# Designing a minibinder against an IS200-like transposase

The target is an IS200-like transposase from Eubacteriales, possibly a single domain of the full protein. The site lies mostly on β-strands, where Val18, Leu64 and Tyr111 sit among histidines (His16, His62) and charged residues (Glu53, Lys55), with loops carrying Arg24 and Thr115 at its edges.

Target sequence: MKIRRERHRVWSLSYHAVFVVKYRKPCITDEIADFLLDEMRHLLEGWGGELIEGKADRDHLHLLFSLPPDKELARYIGLMKQVSARQVRKKYKEQLKEYLWGDSFWTDGYYLGSTGGANLEVIEEYIKKQGQPKRKYVRKSELS

The binder has 72 residues and presents two helices, joined by an acidic loop.

Starting binder: QEKYSEKEAERLAFDFFVRVLSKLMDEFDKDDDDDDDDDDDEKRDKIMRKMFEIAHKAMNKALEAYQKMNEQ

The two are predicted to dock like this:
Amino acid sequence: MKIRRERHRVWSLSYHAVFVVKYRKPCITDEIADFLLDEMRHLLEGWGGELIEGKADRDHLHLLFSLPPDKELARYIGLMKQVSARQVRKKYKEQLKEYLWGDSFWTDGYYLGSTGGANLEVIEEYIKKQGQPKRKYVRKSELS
Amino acid sequence: QEKYSEKEAERLAFDFFVRVLSKLMDEFDKDDDDDDDDDDDEKRDKIMRKMFEIAHKAMNKALEAYQKMNEQ
Repeated sequence: MKIRRERHRVWSLSYHAVFVVKYRKPCITDEIADFLLDEMRHLLEGWGGELIEGKADRDHLHLLFSLPPDKELARYIGLMKQVSARQVRKKYKEQLKEYLWGDSFWTDGYYLGSTGGANLEVIEEYIKKQGQPKRKYVRKSELS
Repeated sequence: QEKYSEKEAERLAFDFFVRVLSKLMDEFDKDDDDDDDDDDDEKRDKIMRKMFEIAHKAMNKALEAYQKMNEQ
């Protein structure tokens, strides 16, 4: 097999993630959705990435985004969740009191995939065959 | 030949992912609250992971279809 493509890349290093509101409380209004997506865009841009697309529903948020290959994905997803949860609870405290108790906003964990075809599906199948804990992000070493 | 750029195909496939996942979550949205206590977090996560996997597979098939259209 020869390389016939000299494009910038064969497939995108894009990821898509879903963050779900704790207990699936339907608290994401249109205004809160805009705020959350603006926060995600700002964070990603500060790390050298990009929010490619974002869509919200009343109880969850979809993100299509990129990060530079030297950024460990799990760490920065954790920061996205932590910072956005803190900011949204700070700004919309009164609205959210009816839905949420304590300091949490997002469910623990996250759901993550790659848009590069077989990347994460292949990695997940490989991990299941090895009996390792499931990981929902792509490591840069798999792309080389 | 130029029906979809690679970025456009990616965005369309993501839109399909969002639609599929939202439908699956809406079907699960008939959840009963008795299953929402503390030890149900594992069950809920497991179901969400399955729904995510289904939607992700659908997205990749859509991406392949868009790529085929670009080759015709």

Every structure here, and every verdict on whether an edit helps, hurts or leaves binding alone, comes from computation rather than measurement. Each round edits the running best and is compared with it.

## The two helices against the strands

Q: Round 1 makes F52H+N60Q, both in helix 2. Is that a gain or a loss for binding?

A: Seemingly a loss, by prediction, so the starting design stays. Binder Phe52 covers target His16, Val18 and the stretch from Tyr111 to Gly113, while binder Asn60 only grazes target Ser114 and Gly117. A smaller, polar histidine may cover that patch poorly, but the variant has no reliable pose, and neither edit is isolated.

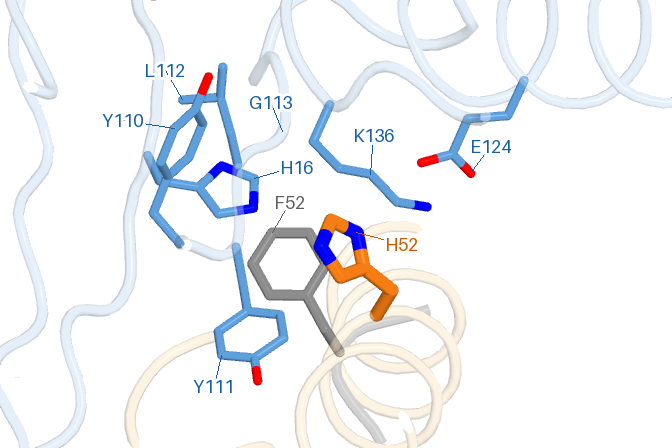
F52H overlaid on the earlier pose near target His16 and Tyr111, with the old side chain gray, the new one orange and target residues blue. Here and below, any dashes link polar atoms that lie close in one sampled model; a bond that most other predictions lack is treated as absent in the text.

Q: Would F14P+D15L+M48G, in round 2, be a step backward?

A: Yes, predicted binding worsens greatly. Binder Phe14 nestles among target His16, Glu53, His62, Leu63 and Leu64. Binder Asp15 forms a salt bridge with target Lys55, and binder Met48 leans on target Tyr111. The edits remove a ring, a charge and a hydrophobic side chain, and proline and glycine both tend to destabilize helices. Any of these could contribute, and no dependable pose emerges.

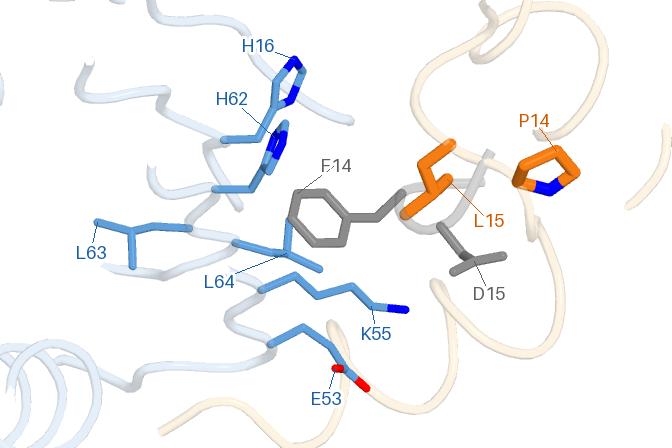
F14P and D15L overlaid on the earlier pose near target His16, Lys55 and His62.

Q: What would you expect K57A, in round 3, to do to the strength of binding?

A: Probably strengthen it, the prediction says, and this becomes the running best. Neither lysine nor alanine at this helix 2 position holds a steady contact with the target. The pose shifts, and binder Phe17 leaves target His16. The contacts do not explain the gain, though alanine's preference for helices might contribute.

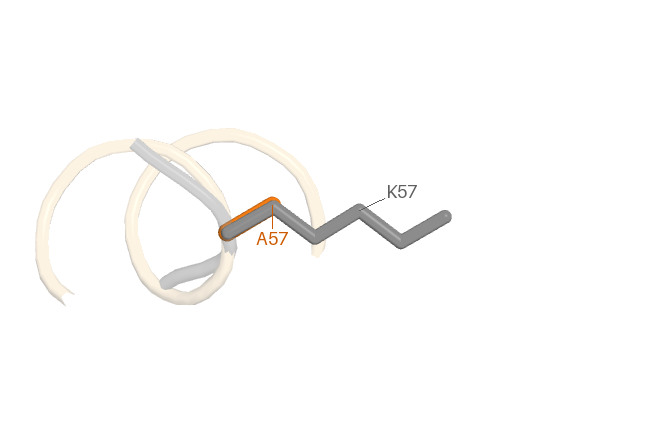
K57A with the old binder overlaid on the new pose, and no target residue near enough to draw.

Q: Round 4 tries D34E+D41E+H56S, spanning the loop and helix 2. Gain or loss?

A: Seemingly neither: the prediction is a wash, and the edits are not kept. Binder position 34 stays clear of the target, while the longer Glu41 reaches a new salt bridge with target Lys22. Binder His56 rests against target Tyr111 and hydrogen-bonds to it, whereas Ser56 does both with target His16 in a shifted pose. Gains and losses may cancel.

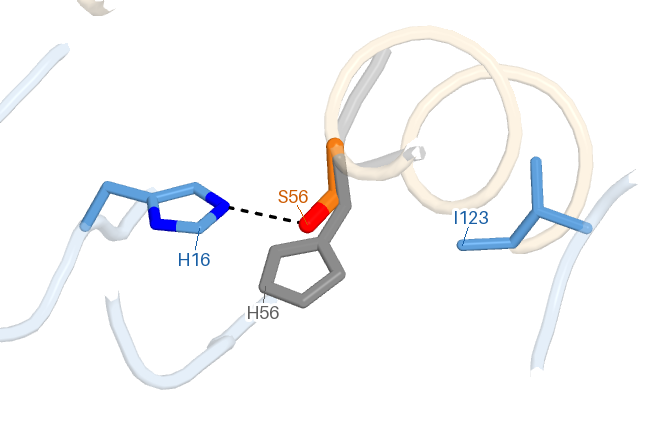
H56S near target His16 and Ile123, with the old binder overlaid on the new pose.

## Along helix 1

Q: Would F17W+D32K, in round 5, set the binder back?

A: Yes, predicted binding falls sharply. Binder Phe17 lies against target Val18, His62 and Tyr111, while Asp32, in the binder's loop, has no steady partner. Tryptophan may be too bulky for that space, but no trustworthy pose shows this, and the charge reversal at position 32 could also matter.

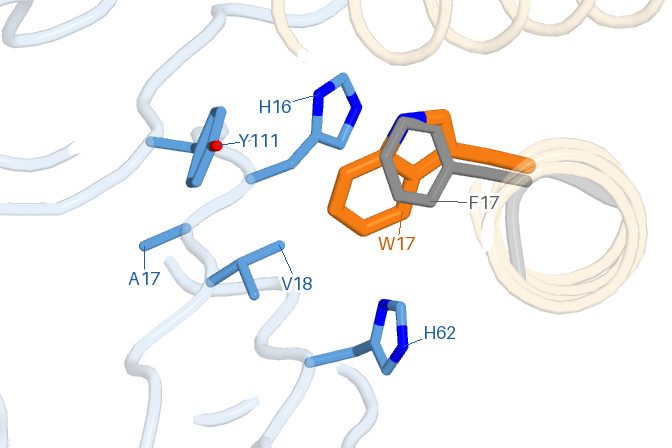
F17W beside target His16, Val18, His62 and Tyr111.

Q: Round 6 makes F17H alone. What should that do to binding?

A: Probably weaken it, and by a large predicted margin. The pose moves, and binder His17 touches only target His16, giving up Val18, His62 and Tyr111. Histidine keeps a flat ring but is smaller and more polar, so this partly hydrophobic surface seems to prefer phenylalanine, a reading that also fits the tryptophan variant.

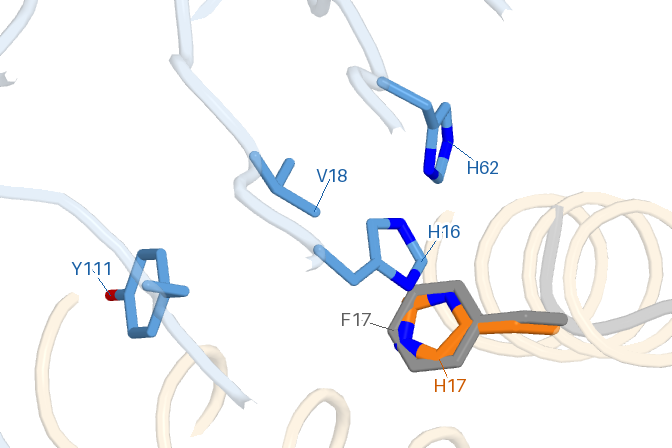
F17H beside target His16, Val18, His62 and Tyr111.

Q: In your view, is round 7's L21G+E42M a gain or a loss?

A: Seemingly a heavy loss, as modelled. Binder Leu21, a turn beyond Phe17, rests on target Val18 and His62, while Glu42 in helix 2 has no steady target contact. Glycine removes that hydrophobic cover and may loosen the helix. It is the likelier cause, but the edits come together and the variant cannot be placed reliably.

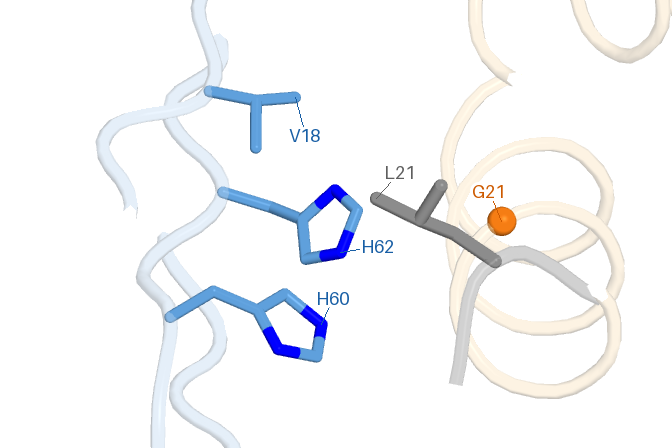
L21G beside target Val18, His60 and His62.

Q: Would A9L+F28Y, in round 8, be a step backward?

A: No, a predicted step forward, and both helix 1 edits join K57A in the running best. Binder position 9 has no steady target contact before or after, and the ring at position 28 only brushes target Arg24, with or without its hydroxyl. The pose shifts and binder Phe17 regains target His16. Any benefit looks indirect, and neither edit can claim it alone.

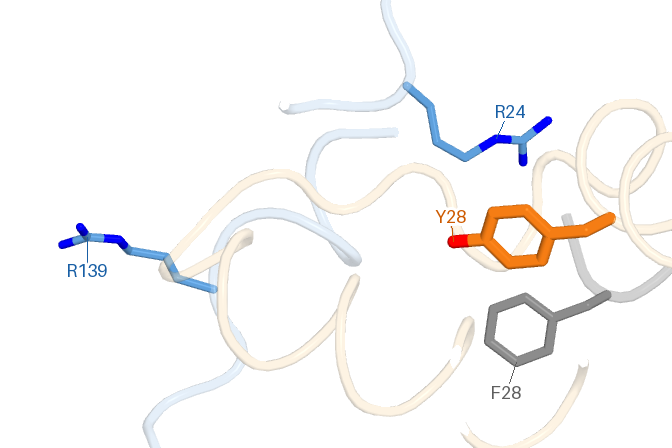
F28Y near target Arg24 and Arg139.

Q: What do you expect from E10L in round 9?

A: Probably weaker binding, by prediction. Binder Glu10 hydrogen-bonds to target Ser14 and lies against Leu64 and Thr115. Leu10 touches target Trp11, Ser14 and Thr115, but its side chain cannot hydrogen-bond. In the shifted pose, helix 1 gains contacts while helix 2 loses some, including those to target Tyr23 and Val122. This spot seems to favor a polar tip on a fairly long side chain.

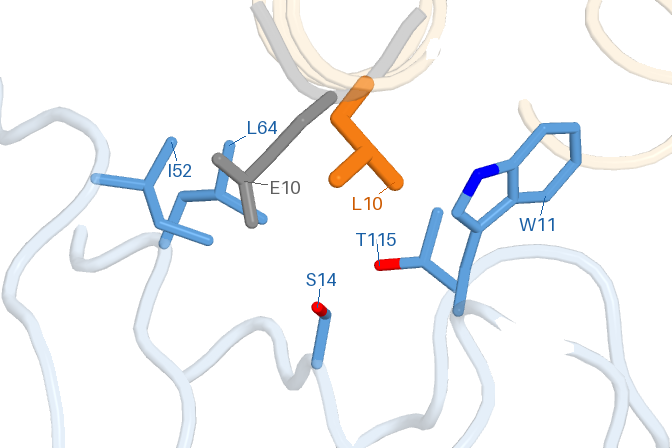
E10L near target Trp11, Ser14 and Thr115, with the old binder overlaid on the new pose.

## Around target His16 and Tyr111

Q: Round 10 pairs F17H+H56S. Is the pair a gain or a loss?

A: Seemingly a large loss in predicted binding. Binder His17 keeps target His16 but loses His62 and Tyr111. Binder Ser56 gives up histidine's hydrogen bond to target Tyr111 and its contact with Val122, and merely skims Ile127. Since F17H alone fares very badly in round 6, it could be enough to explain this result.

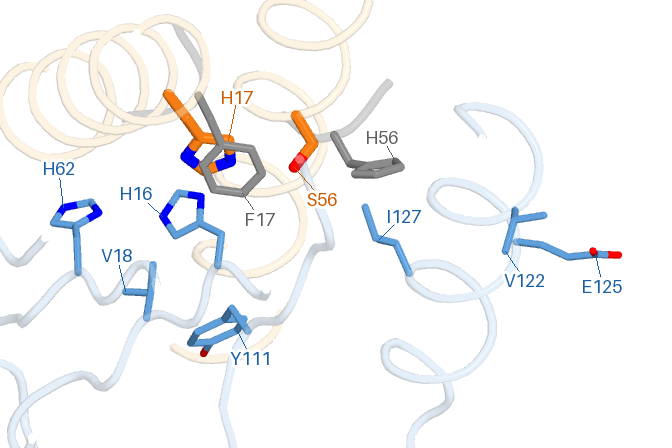
F17H and H56S near target His16, His62, Tyr111 and Val122.

Q: Would round 11's L9N+F14Q+E53Y be a setback?

A: Yes, a severe one in the prediction, with no credible pose. Binder Leu9 and Glu53 have no steady target partners, but binder Phe14 sits among target His16, Glu53, Lys55, His62 and Leu64. Flexible, polar glutamine probably replaces that broad ring poorly. This agrees with round 2, although neither round isolates position 14.

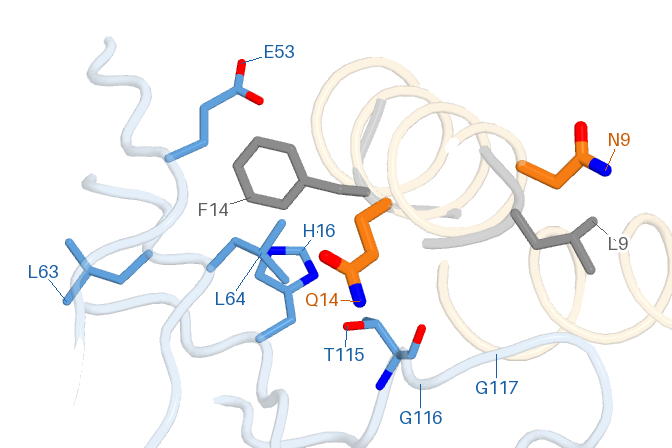
F14Q and L9N overlaid on the earlier pose near target His16, Leu64 and Thr115.

Q: Round 12 makes D45Q+R49Q+H56S, all in helix 2. What might they do to binding?

A: Probably strengthen it, as computed, and all three enter the running best. Binder Asp45 hardly reaches the target, but the longer, neutral Gln45 lies against target Thr107 and hydrogen-bonds to the backbone of Asp108. Binder Gln49 rests on target Tyr111, where Arg49 touched Ile127. Binder Ser56 trades Tyr111 for a hydrogen bond to target His16, as in round 4.

The pose shifts too: binder Lys7 gains a salt bridge with target Glu50, while binder Phe17 loses target His62 and Tyr111. H56S has also appeared in a neutral variant and a much worse one, so the credit goes to the combination.

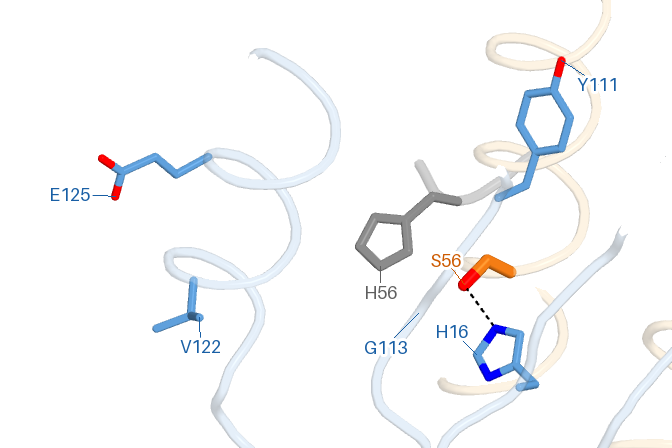
H56S near target His16, Tyr111 and Val122.

## The rim of the site

Q: Is E6A, in round 13, a gain or a loss?

A: Seemingly a loss, by prediction. Binder Glu6, early in helix 1, lies against target Trp11. Alanine has no steady contact, and the pose shifts. Glutamate's methylene groups can rest on an aromatic ring, so the loss may reflect reach more than charge.

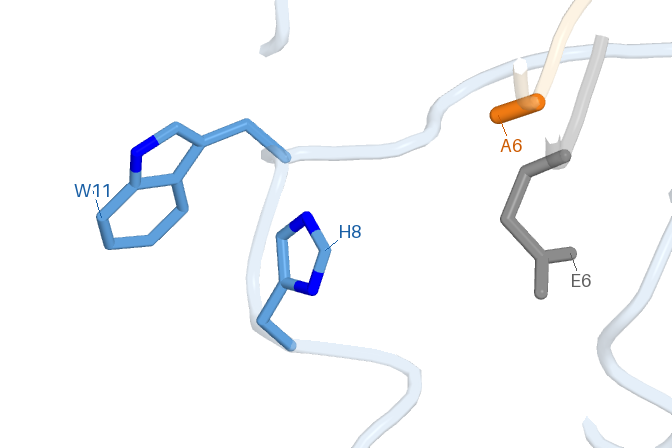
E6A near target His8 and Trp11.

Q: Would D41E+N60D, in round 14, be a step backward?

A: Yes, predicted binding worsens considerably. Binder position 41 exchanges a faint contact with target Tyr23 for one with Thr107. Binder Asn60 hydrogen-bonds to the backbone of target Ser114, which Asp60 only grazes. Further contacts go, between binder Ser56 and target His16 and between binder Leu63 and target Thr115. This round alone cannot divide the blame.

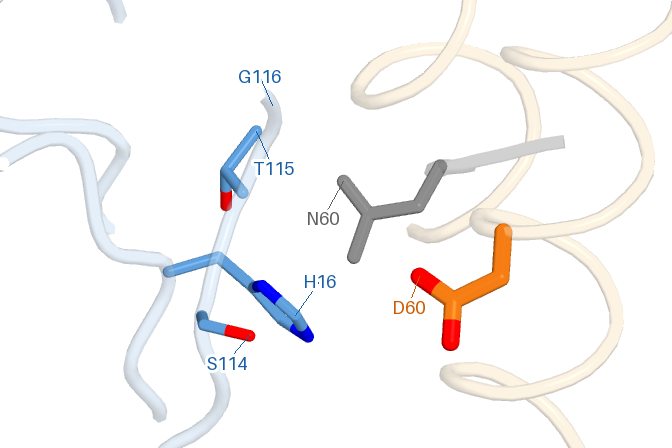
N60D near target His16, Ser114, Thr115 and Gly116.

Q: What would you expect of D41E by itself, in round 15?

A: Probably weaker binding, the model suggests, though the drop is smaller than for the pair. Binder Glu41 gains a hydrogen bond to target Thr107, but the pose shifts, binder Gln45 loses that same threonine, and binder Lys7 loses target Glu50 and Ile52. The new bond may cost more than it brings. Given round 4's neutral result, the effect may depend on the surrounding edits.

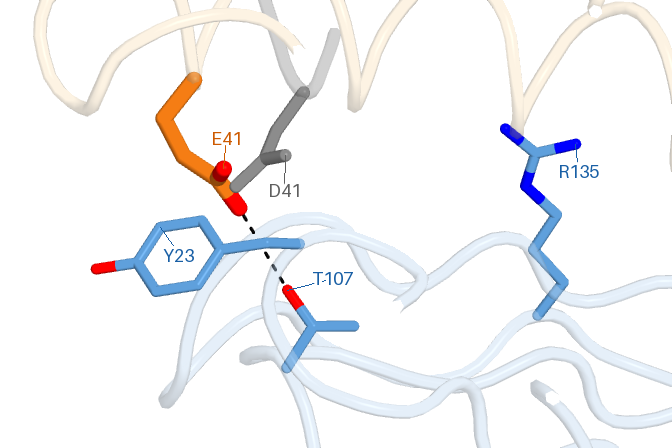
D41E near target Tyr23, Thr107 and Arg135.

Q: Round 16 makes N60D alone. Gain or loss?

A: Seemingly a large loss, as predicted, and enough to account for round 14. The hydrogen bond to the target Ser114 backbone disappears, the pose moves, and binder Gln45, Ser56 and Leu63 each lose a contact. Aspartate has nearly asparagine's shape, but it is charged and its side chain cannot donate a hydrogen bond. This spot probably favors a neutral donor.

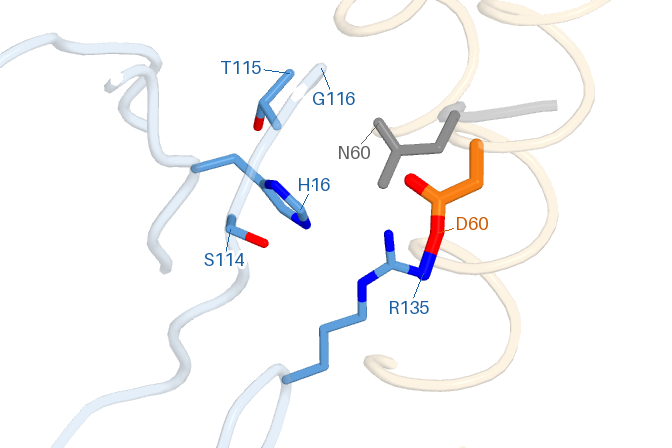
N60D near target Ser114, Thr115 and Gly116.

Q: Would S22D+D41E+N60D, in round 17, move the binder backward?

A: Yes, a long way in predicted binding. Binder Ser22 only skirts target Asp57 and His62. Asp22 hydrogen-bonds to target His60 and His62 but brings its negative charge close to Asp57. Binder Glu41 scarcely reaches target Asp108, and Asp60 has no steady contact in the shifted pose. With N60D present, the effect of S22D itself remains unclear.

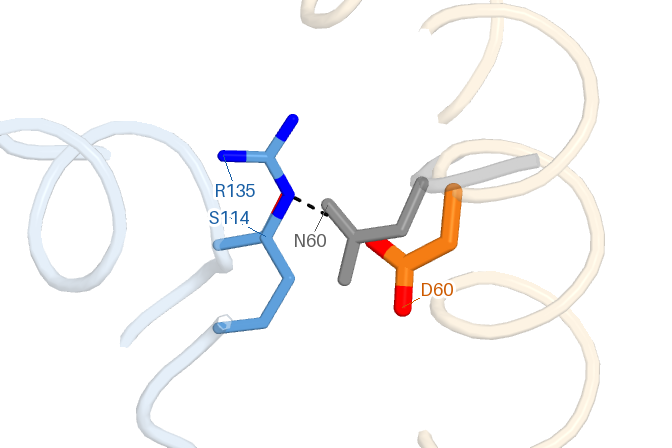
N60D near target Ser114 and Arg135, with the old binder overlaid on the new pose.

## Both helices near target Thr115

Q: What should E10S+F14Q+L63H, in round 18, do to binding?

A: Probably weaken it a great deal, by prediction. Binder Glu10 hydrogen-bonds to target Ser14 and touches Trp11 and Thr115. Binder Phe14 fills its site by target His16 and Leu64, and binder Leu63 rests on target Thr115. Serine has less reach, and the other replacements are more polar. Each could hurt, and there is no reliable pose to tell them apart.

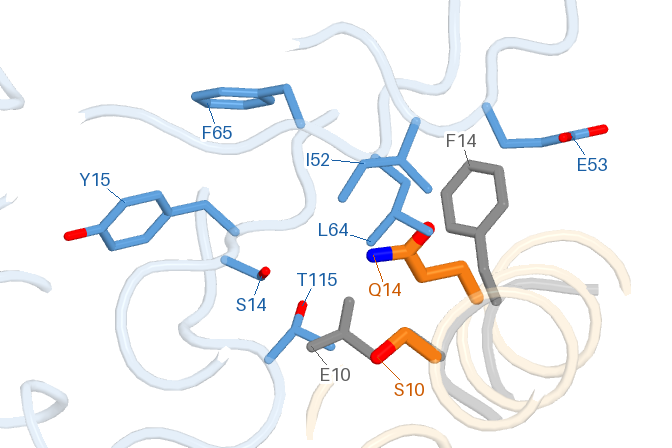
F14Q and E10S overlaid on the earlier pose near target Ser14, Leu64 and Thr115.

Q: Round 19 tries Q1S+F17H+N60D. Is it a gain or a loss?

A: Seemingly a steep loss in the model. Binder position 1 stays clear of the target, and His17 keeps target His16 but loses Val18. Binder Asp60 leaves target Ser114 for contact with Thr115 and a hydrogen bond to the Gly116 backbone, while binder Phe52 loses target His16. F17H and N60D each fare very badly alone, and the replacement bond apparently does not compensate.

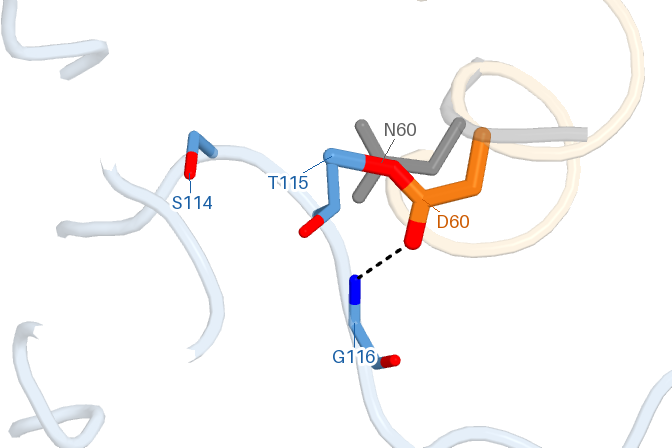
N60D near target Ser114, Thr115 and Gly116, with the old binder overlaid on the new pose.

## What this target wants from a binder

The best design overall comes from round 12 and carries A9L+F28Y+D45Q+R49Q+H56S+K57A. It is predicted to bind far better than the start, with a confidently modelled interface.

Final binder: QEKYSEKELERLAFDFFVRVLSKLMDEYDKDDDDDDDDDDDEKRQKIMQKMFEIASAAMNKALEAYQKMNEQ

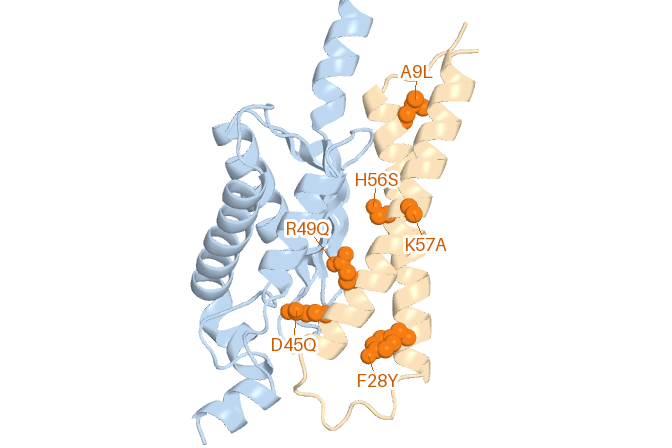
The final complex, with the target pale blue, the binder pale orange and side chains that differ from the start as orange spheres.

The predictions favor a hydrophobic center, with binder Phe14, Phe17, Leu21, Met48 and Phe52 covering the strands around target His16, Val18, His62, Leu64 and Tyr111. The evidence is most direct for Phe17, since the others change only in combinations.

Around that center, they favor polar side chains with suitable reach. In helix 1, Glu6 lies on target Trp11 and Glu10 hydrogen-bonds to target Ser14. Binder Lys7, Arg11, Asp15 and Asp29 form salt bridges with target Glu50, Glu53, Lys55 and Arg24, respectively, though none is tested alone. In helix 2, neutral side chains are favored: Asn60 for the target Ser114 backbone and, as a set, Gln45, Gln49 and Ser56 for target Asp108, Tyr111 and His16.

The predictions disfavor polar replacements for the central rings, proline or glycine in the contacting helices, alanine at binder position 6, leucine at 10, glutamate at 41 in the final design and, especially, aspartate at 60. They also suggest that edits away from the contact surface can help, and that a new hydrogen bond should be weighed against the contacts it displaces.